# Mutational analysis of a nanobody designed against ribonuclease VapC

The target is ribonuclease VapC from Thermoproteaceae.

Target sequence: MTCFVLDASAFIHGRDLRIFQGELYTTREVVEELRDPRAQAAVEVLGVRVEEVDERKVRELVKRFTGLSPADASALALALERGCVLVTDDGRLAAAARRLGVRVEGVFYRGRRPDR

Starting nanobody, numbered sequentially along the chain: EVQLVESGGGLVQPGGSLRLSCAASGFMFKVFYMSWVRQAPGKGLEWVATINDDGSKTDYVDSVQGRFTISRDNAKKSLYLQMNSLRAEDTAVYYCARTYRPTRDLGSPGFKRGQGTLVTVSS

Folding the sequences together gives this model.
């Protein structure tokens, strides 16, 4: 079954994350950034697993990719570790993920990109 | 805004018991690791105990192993420390703390603590 790692942007505006069929993961760093109570509630309701990441890997990614927050880096690190699809609408994070060979999906553009 | 409010401290004789409580708000309590840390007079912060998000795993500094029990109630967003067989060296300000991961390192990312509650163990 496909697994998905969700960054903070995936939770914006009550988007229906059930379209991602598989295991849903995120990190505590991402949860810390969630400001909207609906986004926080979505973590619980959708059964999103909140997982640990290696702090050294997070620091490495923040150093390697200019503009990546620790939360962004934590989601990318988890996706790399687990071989999961990274779900984000954030262009900087998506670009970093693709450079590392991580498959990226957007919430607004699930399963379809204009250049495909 | 993360808020952690400790209570239950006081004066107790050696060999006595106290139960500390911590009320949490402003974050998703149930998905974070929680810890108790303490600061004895004139000393730095010392890690005391950690509990994982669902309470299934606990860890303690050697000096309190077998005497202290950390627990949590995610429905009430509360953390507890049952302290038995108290000794003079347990005298400290006790702080409720949150972390992202199971760590004894008080400088770890995501570390937040409250204002503390004073425990005095004296004859």
């Amino acid at each position: 079954m496909t697994c998905f790692v969700l960054d903070a942007s995936a939770f914006i505006h009550g988007r229906d994350l059930r379209i991602f069929q598989g295991e849903l993961y995120t990190t505590r760093e991402v949860v810390e950034e969630l400001r909207d109570p609906r986004a926080q509630a979505a973590v619980e309701v959708l059964g999103v697993r909140v997982e640990e990441v290696d702090e050294r890997k997070v620091r490495e990614l923040v150093k390697r990719f200019t503009g990546l927050s620790p939360a962004d880096a934590s989601a990318l690190a988890l996706a790399l570790e687990r071989g999961c699809v990274l779900v984000t609408d954030d262009g900087r994070l998506a670009a970093a993920a693709r450079r590392l060979g991580v498959r990226v999906e957007g919430v607004f553009y699930r399963g379809r990109r204009p250049d495909r | 805004e993360v808020q952690l409010v400790e209570s239950g401290g006081g004066l107790v004789q050696p060999g006595g018991s106290l139960r500390l409580s911590c009320a949490a708000s402003g974050f998703m309590f149930k998905v974070f690791y929680m810890s108790w840390v303490r600061q004895a007079p004139g000393k730095g912060l010392e890690w005391v105990a950690t509990i994982n998000d669902d309470g299934s795993k606990t860890d303690y500094v050697d000096s309190v192993q077998g005497r202290f029990t950390i627990s949590r109630d995610n429905a009430k967003k509360s953390l507890y420390l049952q302290m038995n067989s108290l000794r003079a060296e347990d005298t400290a300000v006790y702080y409720c703390a949150r972390t992202y991961r199971p760590t004894r390192d008080l400088g770890s990312p995501g570390f937040k603590r409250g204002q503390g509650t004073l425990v005095t163990v004296s004859s």

All structures and binding effects described here are computational predictions, not measurements.

## CDR3 and CDR2 of the binder

Step 1. The Y100->S variant is dropped, as it is predicted to bind the target far worse than the starting design. Binder Y100, in CDR3, lies against target helix residues R28, E29 and E32 and forms a backbone hydrogen bond with R28. With serine, no reliable binding mode emerges, which suggests that a small hydroxyl side chain cannot replace the broad surface of the ring.

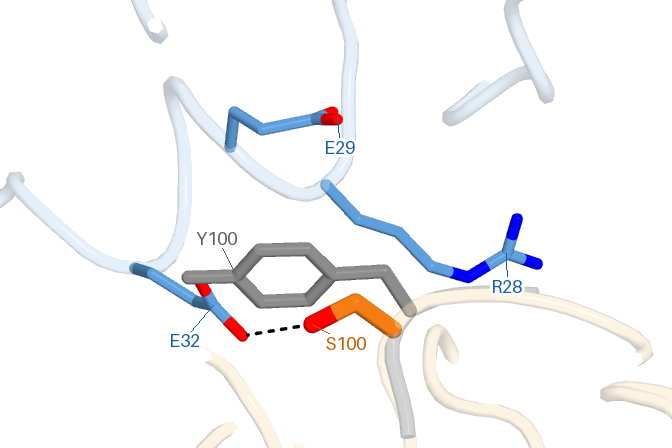
Y100->S with target R28, E29 and E32, showing the old side chain in gray, the new one in orange and target residues in blue. These views use one predicted model apiece and draw its polar contacts as dashes; the text goes by what most predictions agree on, which may be fewer bonds.

Step 2. P102->S, within CDR3, is predicted to strongly disfavor binding. The proline rests against target loop residue E52, whereas the serine variant cannot be placed with confidence. Lost packing or a more flexible CDR3 may be responsible.

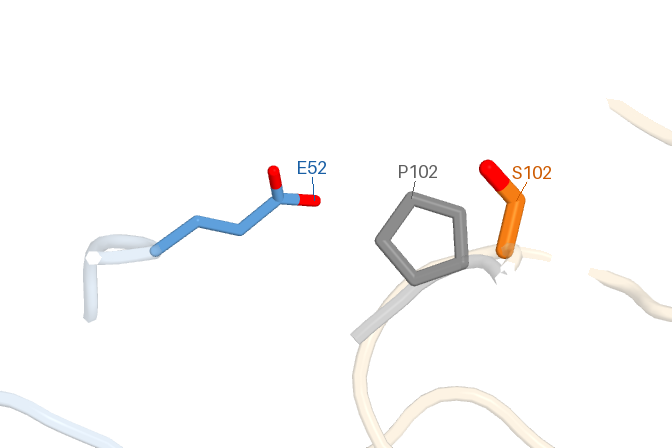
P102->S laid onto the parent's pose, with target E52.

Step 3. The computed effect of N52->K is to strengthen binding, and the variant becomes the parent sequence. Neither residue at this CDR2 position keeps a steady contact with the target. Binder M28 gains packing against target E44, so the effect may be indirect, but the contacts offer no clear explanation.

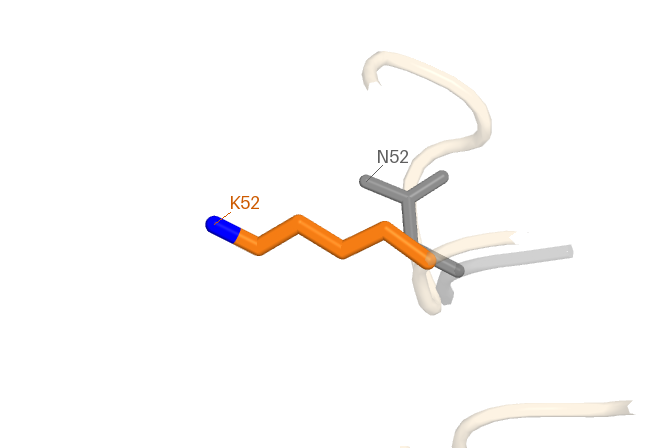
N52->K, with no target residue close enough to be drawn.

## Binder loops facing the target's R28 helix and E55

Step 4. In the Y100->L variant, predicted recognition of the target is poorer than in the parent sequence. The parent's tyrosine packs against target R28, E29 and E32, with hydrogen bonds to R28 and E32, while leucine only grazes these residues. Hydrophobicity alone appears insufficient, perhaps because a branched side chain covers this helix less well than a flat ring.

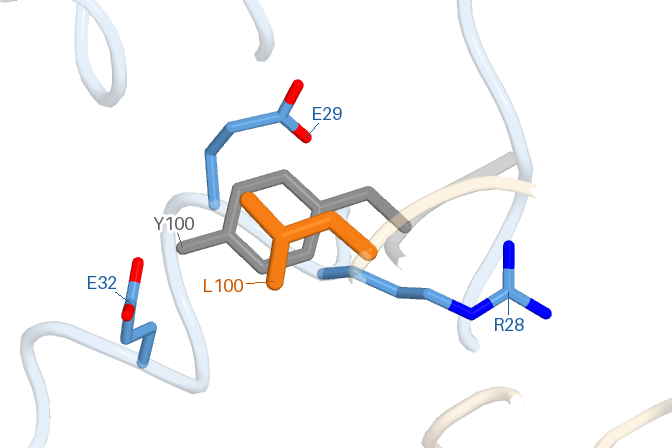
Y100->L with target R28, E29 and E32.

Step 5. The F32->D/Y100->R variant is expected to bind far less tightly than the parent sequence. Binder F32, in CDR1, packs against target R28 and V31, on the helix that binder Y100 also covers. Exchanging both rings for charged groups leaves no dependable model of the complex, and this step cannot apportion the loss between them.

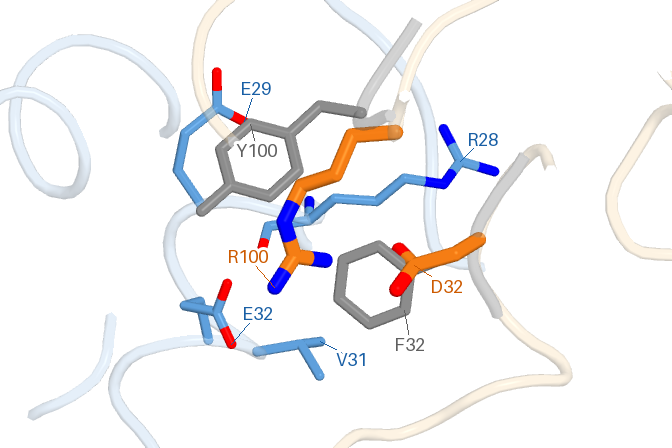
F32->D/Y100->R laid onto the parent's pose, with target R28, E29, V31 and E32.

Step 6. The G110->R variant is discarded, with much worse predicted binding. Binder G110, in CDR3, has no persistent target contact, yet arginine here leaves the binder's placement uncertain. The contacts do not explain this, although the loop may need glycine's small size or backbone freedom.

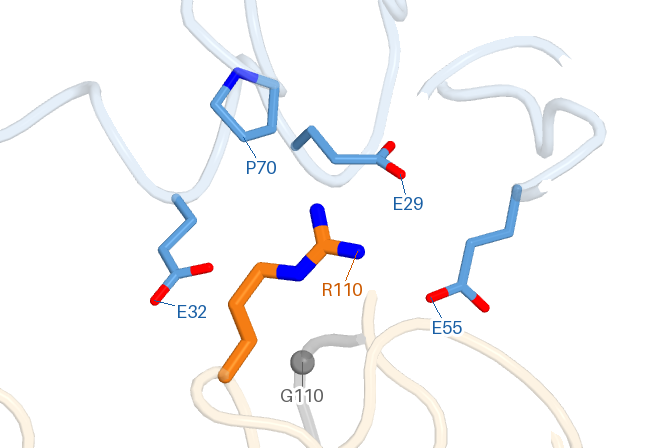
G110->R with target E29, E32, E55 and P70.

Step 7. Y100->S/P109->R, within CDR3, is computed to disfavor binding heavily. In the parent, binder P109 leans on target E55 and Y100 covers the target's R28 helix, but the variant has no well-defined bound arrangement. Y100->S was already very damaging alone, so the arginine's contribution is unknown.

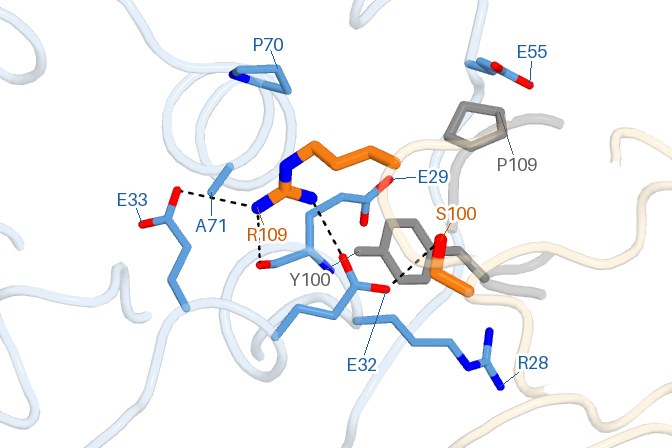
Y100->S/P109->R with target R28, E29, E32, E33, E55, P70 and A71.

## CDR3 and the acidic surface around target E29 and E52

Step 8. The predicted effect of P102->Y is to strengthen binding, and it joins N52->K in the parent sequence. Proline's packing against target E52 gives way to a backbone hydrogen bond with that residue. Binder R101 also gains packing against E52, while binder Y100 loses its hydrogen bonds to target R28 and E32. CDR3 may therefore settle differently against the target. Since serine fared badly here, merely removing proline is unlikely to explain the gain.

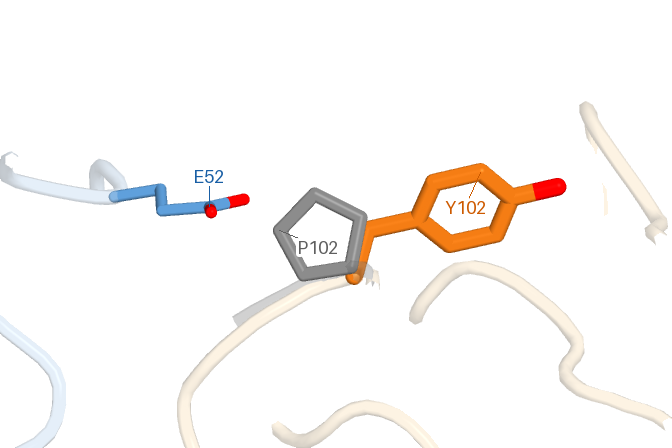
P102->Y with target E52.

Step 9. In the Y100->S/T103->G variant, modelled recognition is far poorer than in the parent sequence. The parent's Y100 still packs against target R28, E29 and E32, whereas its T103, also in CDR3, makes no lasting contact. The variant yields no convincing complex, as in earlier steps with serine at position 100, and any effect of the glycine is obscured.

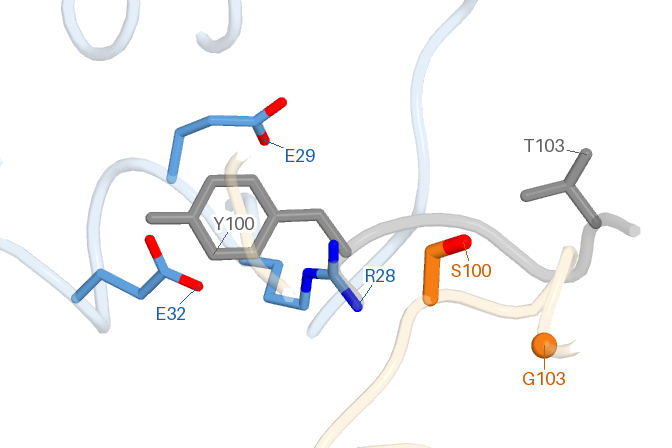
Y100->S/T103->G with target R28, E29 and E32.

Step 10. The Y100->R/R101->Y variant is expected to bind much less tightly than the parent sequence. Binder R100 packs against the same residues as the tyrosine and adds a salt bridge to target E32, against which binder F32 and R98 now also pack. However, the parent's R101 forms salt bridges with target E29 and E55 and a hydrogen bond to the V53 backbone. Y101 offers only a hydrogen bond to E29 and packing against E52 and E55, and binder Y102 loses its backbone hydrogen bond to target E52. The positive charge seems better placed at position 101, although this step isolates neither mutation.

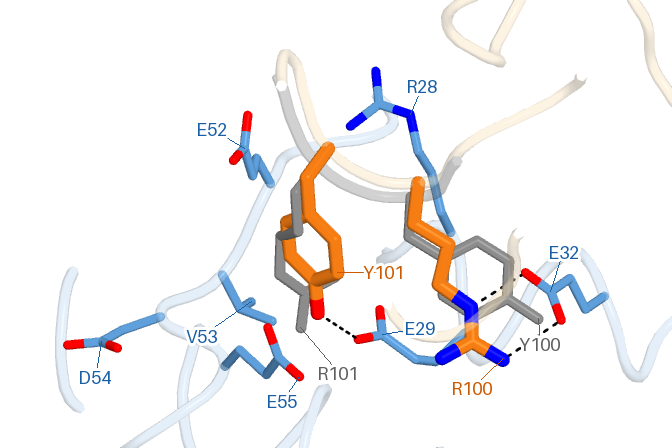
Y100->R/R101->Y with target R28, E29, E32, E52, V53, D54 and E55.

## CDR1 and CDR3 around target R28, E52 and E55

Step 11. The Y33->F/Y100->F variant is predicted to bind better and is kept as the parent sequence. Each mutation removes a hydroxyl and retains the ring. Binder F33, in CDR1, still packs against target R28 and E52 but gives up the hydrogen bond to E52, and binder F100 still covers target R28, E29 and E32. Ring packing appears to matter more than the hydroxyls, which can be costly to remove from water. Neither mutation can be credited alone.

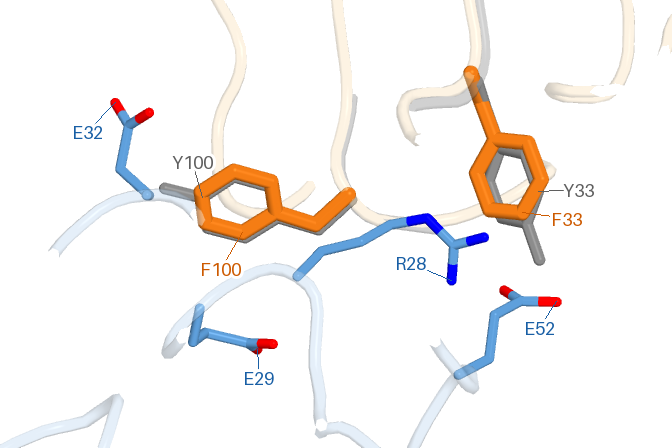
Y33->F/Y100->F with target R28, E29, E32 and E52.

Step 12. P109->K, within CDR3, is predicted to disfavor binding. Lysine preserves the packing against target E55 and adds a backbone hydrogen bond to it, but forms no salt bridge. These contacts do not account for the decline, which may reflect the loss of proline's rigidity.

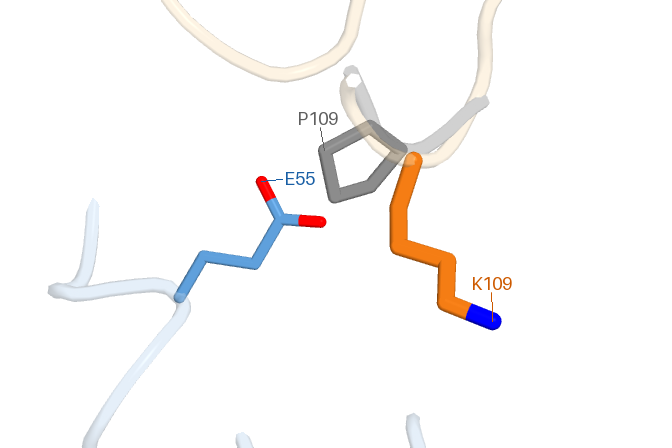
P109->K with target E55.

Step 13. The computed effect of F32->E is to weaken binding greatly. The phenylalanine sits against target R28 and V31, and the glutamate variant finds no trustworthy orientation. Although glutamate could in principle pair with R28, it is probably a poor partner for nonpolar V31 and may be repelled by nearby acidic target residues.

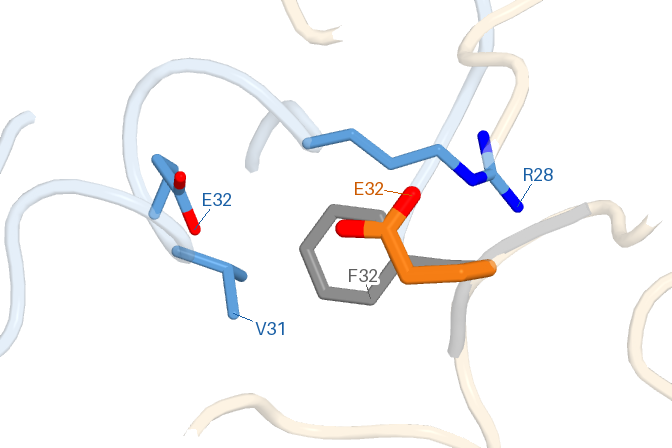
F32->E laid onto the parent's pose, with target R28, V31 and E32.

Step 14. In the F33->I variant, predicted recognition is about equal to that of the parent sequence, which is retained. Isoleucine keeps the packing against target R28 but loses that against E52. Binder F100 gains a backbone hydrogen bond with target R28, while binder K52 now lies close to that like-charged arginine. These changes may roughly cancel.

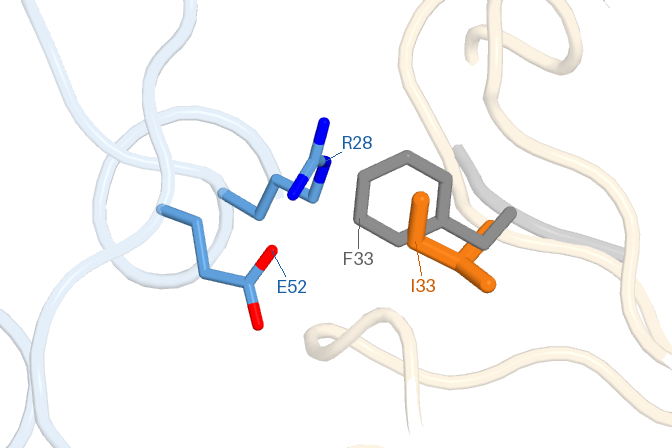
F33->I with target R28 and E52.

Step 15. The M28->H/F100->Y variant is expected to bind far less tightly than the parent sequence. Binder M28, in CDR1, nestles against target V31, Q40 and V43, and F100 covers the target's R28 helix, but the variant cannot be positioned reliably. Because earlier parents tolerated Y100, the likelier cause is replacing flexible, nonpolar methionine with a more polar ring beside the valines. M28->H is not tested alone, however.

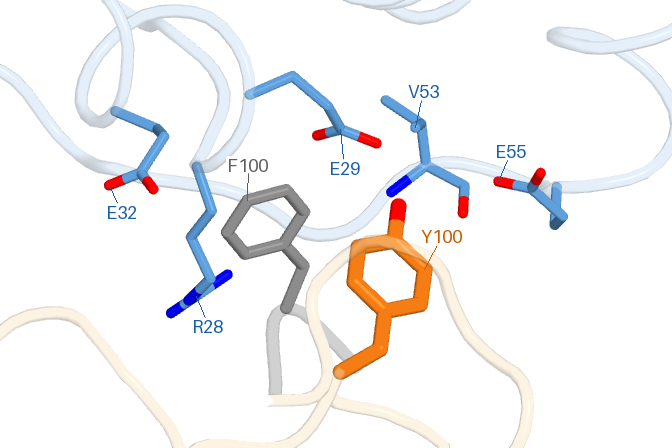
F100->Y in the variant laid onto the parent's pose, with target R28, E29, E32, V53 and E55.

Step 16. The F33->Y/F100->S variant is rejected, with far worse computed binding. Both parent rings contact target R28, with F33 also reaching E52 and F100 reaching E29 and E32, whereas the variant's binding mode is unresolved. Y33 was present in earlier parents, so the serine is the more probable cause.

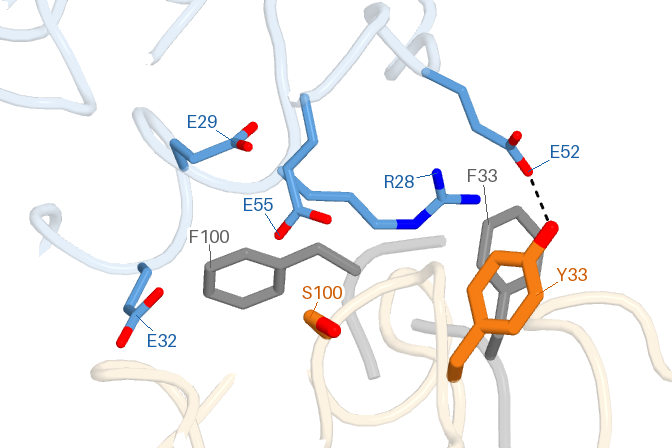
F33->Y/F100->S with target R28, E29, E32, E52 and E55.

Step 17. F33->S, within CDR1, is predicted to disfavor binding. The packing against target R28 and E52 disappears, and serine makes no stable contact in its place. Given that tyrosine and isoleucine are tolerated, this position seems to need enough bulk to reach R28, though not necessarily a ring.

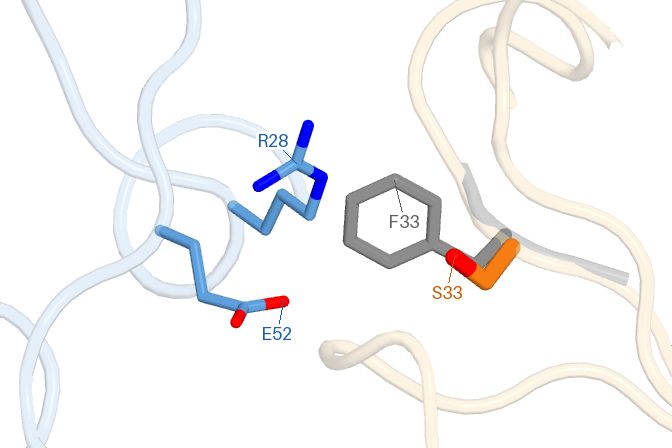
F33->S with target R28 and E52.

Step 18. The modelled effect of F100->R is to weaken binding sharply. Arginine still packs against target R28 and E29, and trades packing against E32 for a salt bridge. That ion pair apparently cannot compensate for the ring, possibly because it also brings a positive charge near target R28.

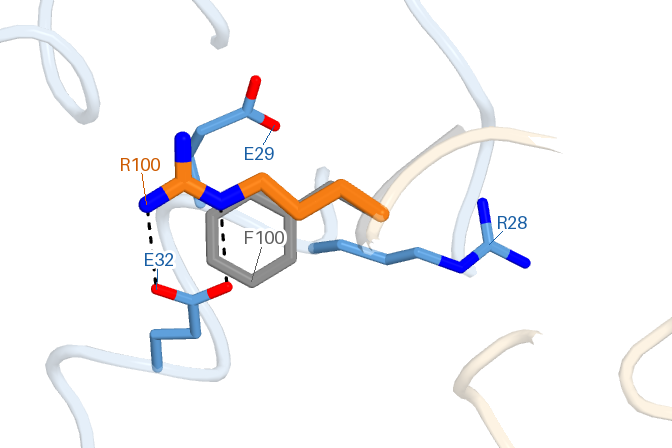
F100->R with target R28, E29 and E32.

Step 19. In the F100->R/T103->G variant, predicted recognition is far poorer than in the parent sequence. The ring covering target R28, E29 and E32 is removed along with a threonine that has no steady contact, and the bound geometry becomes uncertain. F100->R alone produces a large loss, and the glycine does not rescue it.

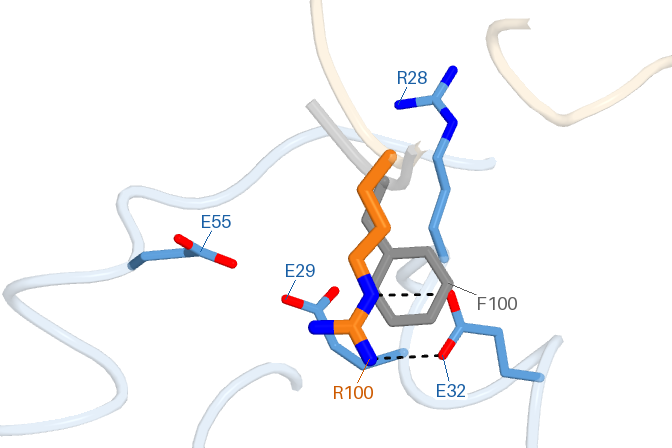
F100->R with target R28, E29, E32 and E55.

## The whole interface

The best design is the step 11 variant, which carries Y33->F/N52->K/Y100->F/P102->Y. Its interface is modelled with confidence, and it is predicted to bind far better than the starting design.

Final sequence: EVQLVESGGGLVQPGGSLRLSCAASGFMFKVFFMSWVRQAPGKGLEWVATIKDDGSKTDYVDSVQGRFTISRDNAKKSLYLQMNSLRAEDTAVYYCARTFRYTRDLGSPGFKRGQGTLVTVSS

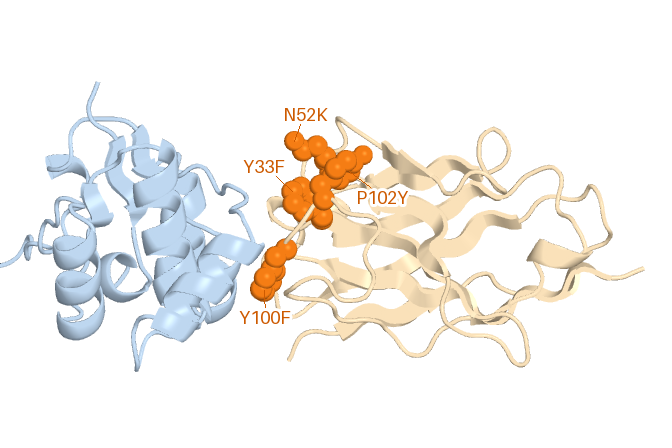
The final complex, with the target in pale blue, the binder in pale orange and side chains that differ from the start as orange spheres.

The predictions favor a binder that surrounds target R28 with large, mostly nonpolar side chains. These are an aromatic ring at binder position 100, phenylalanine at 32, and phenylalanine or isoleucine at 33. Binder M28 extends the packing to target V31, Q40 and V43 and is probably worth preserving.

Salt bridges flank this core, joining binder R101 to target E29, and likewise K30 to E44, D53 to R28 and R98 to E32, although none of these binder residues is varied alone. The predictions also favor tyrosine at binder position 102, beside target E52, and lysine at binder position 52, for reasons that remain unclear.

They disfavor serine, leucine or arginine at binder position 100, an acidic residue at 32, serine at 33 or 102, lysine at 109 and arginine at 110. Despite the many glutamates on this face of the target, keeping aromatic packing is predicted to serve a binder better than adding positive charge to CDR3.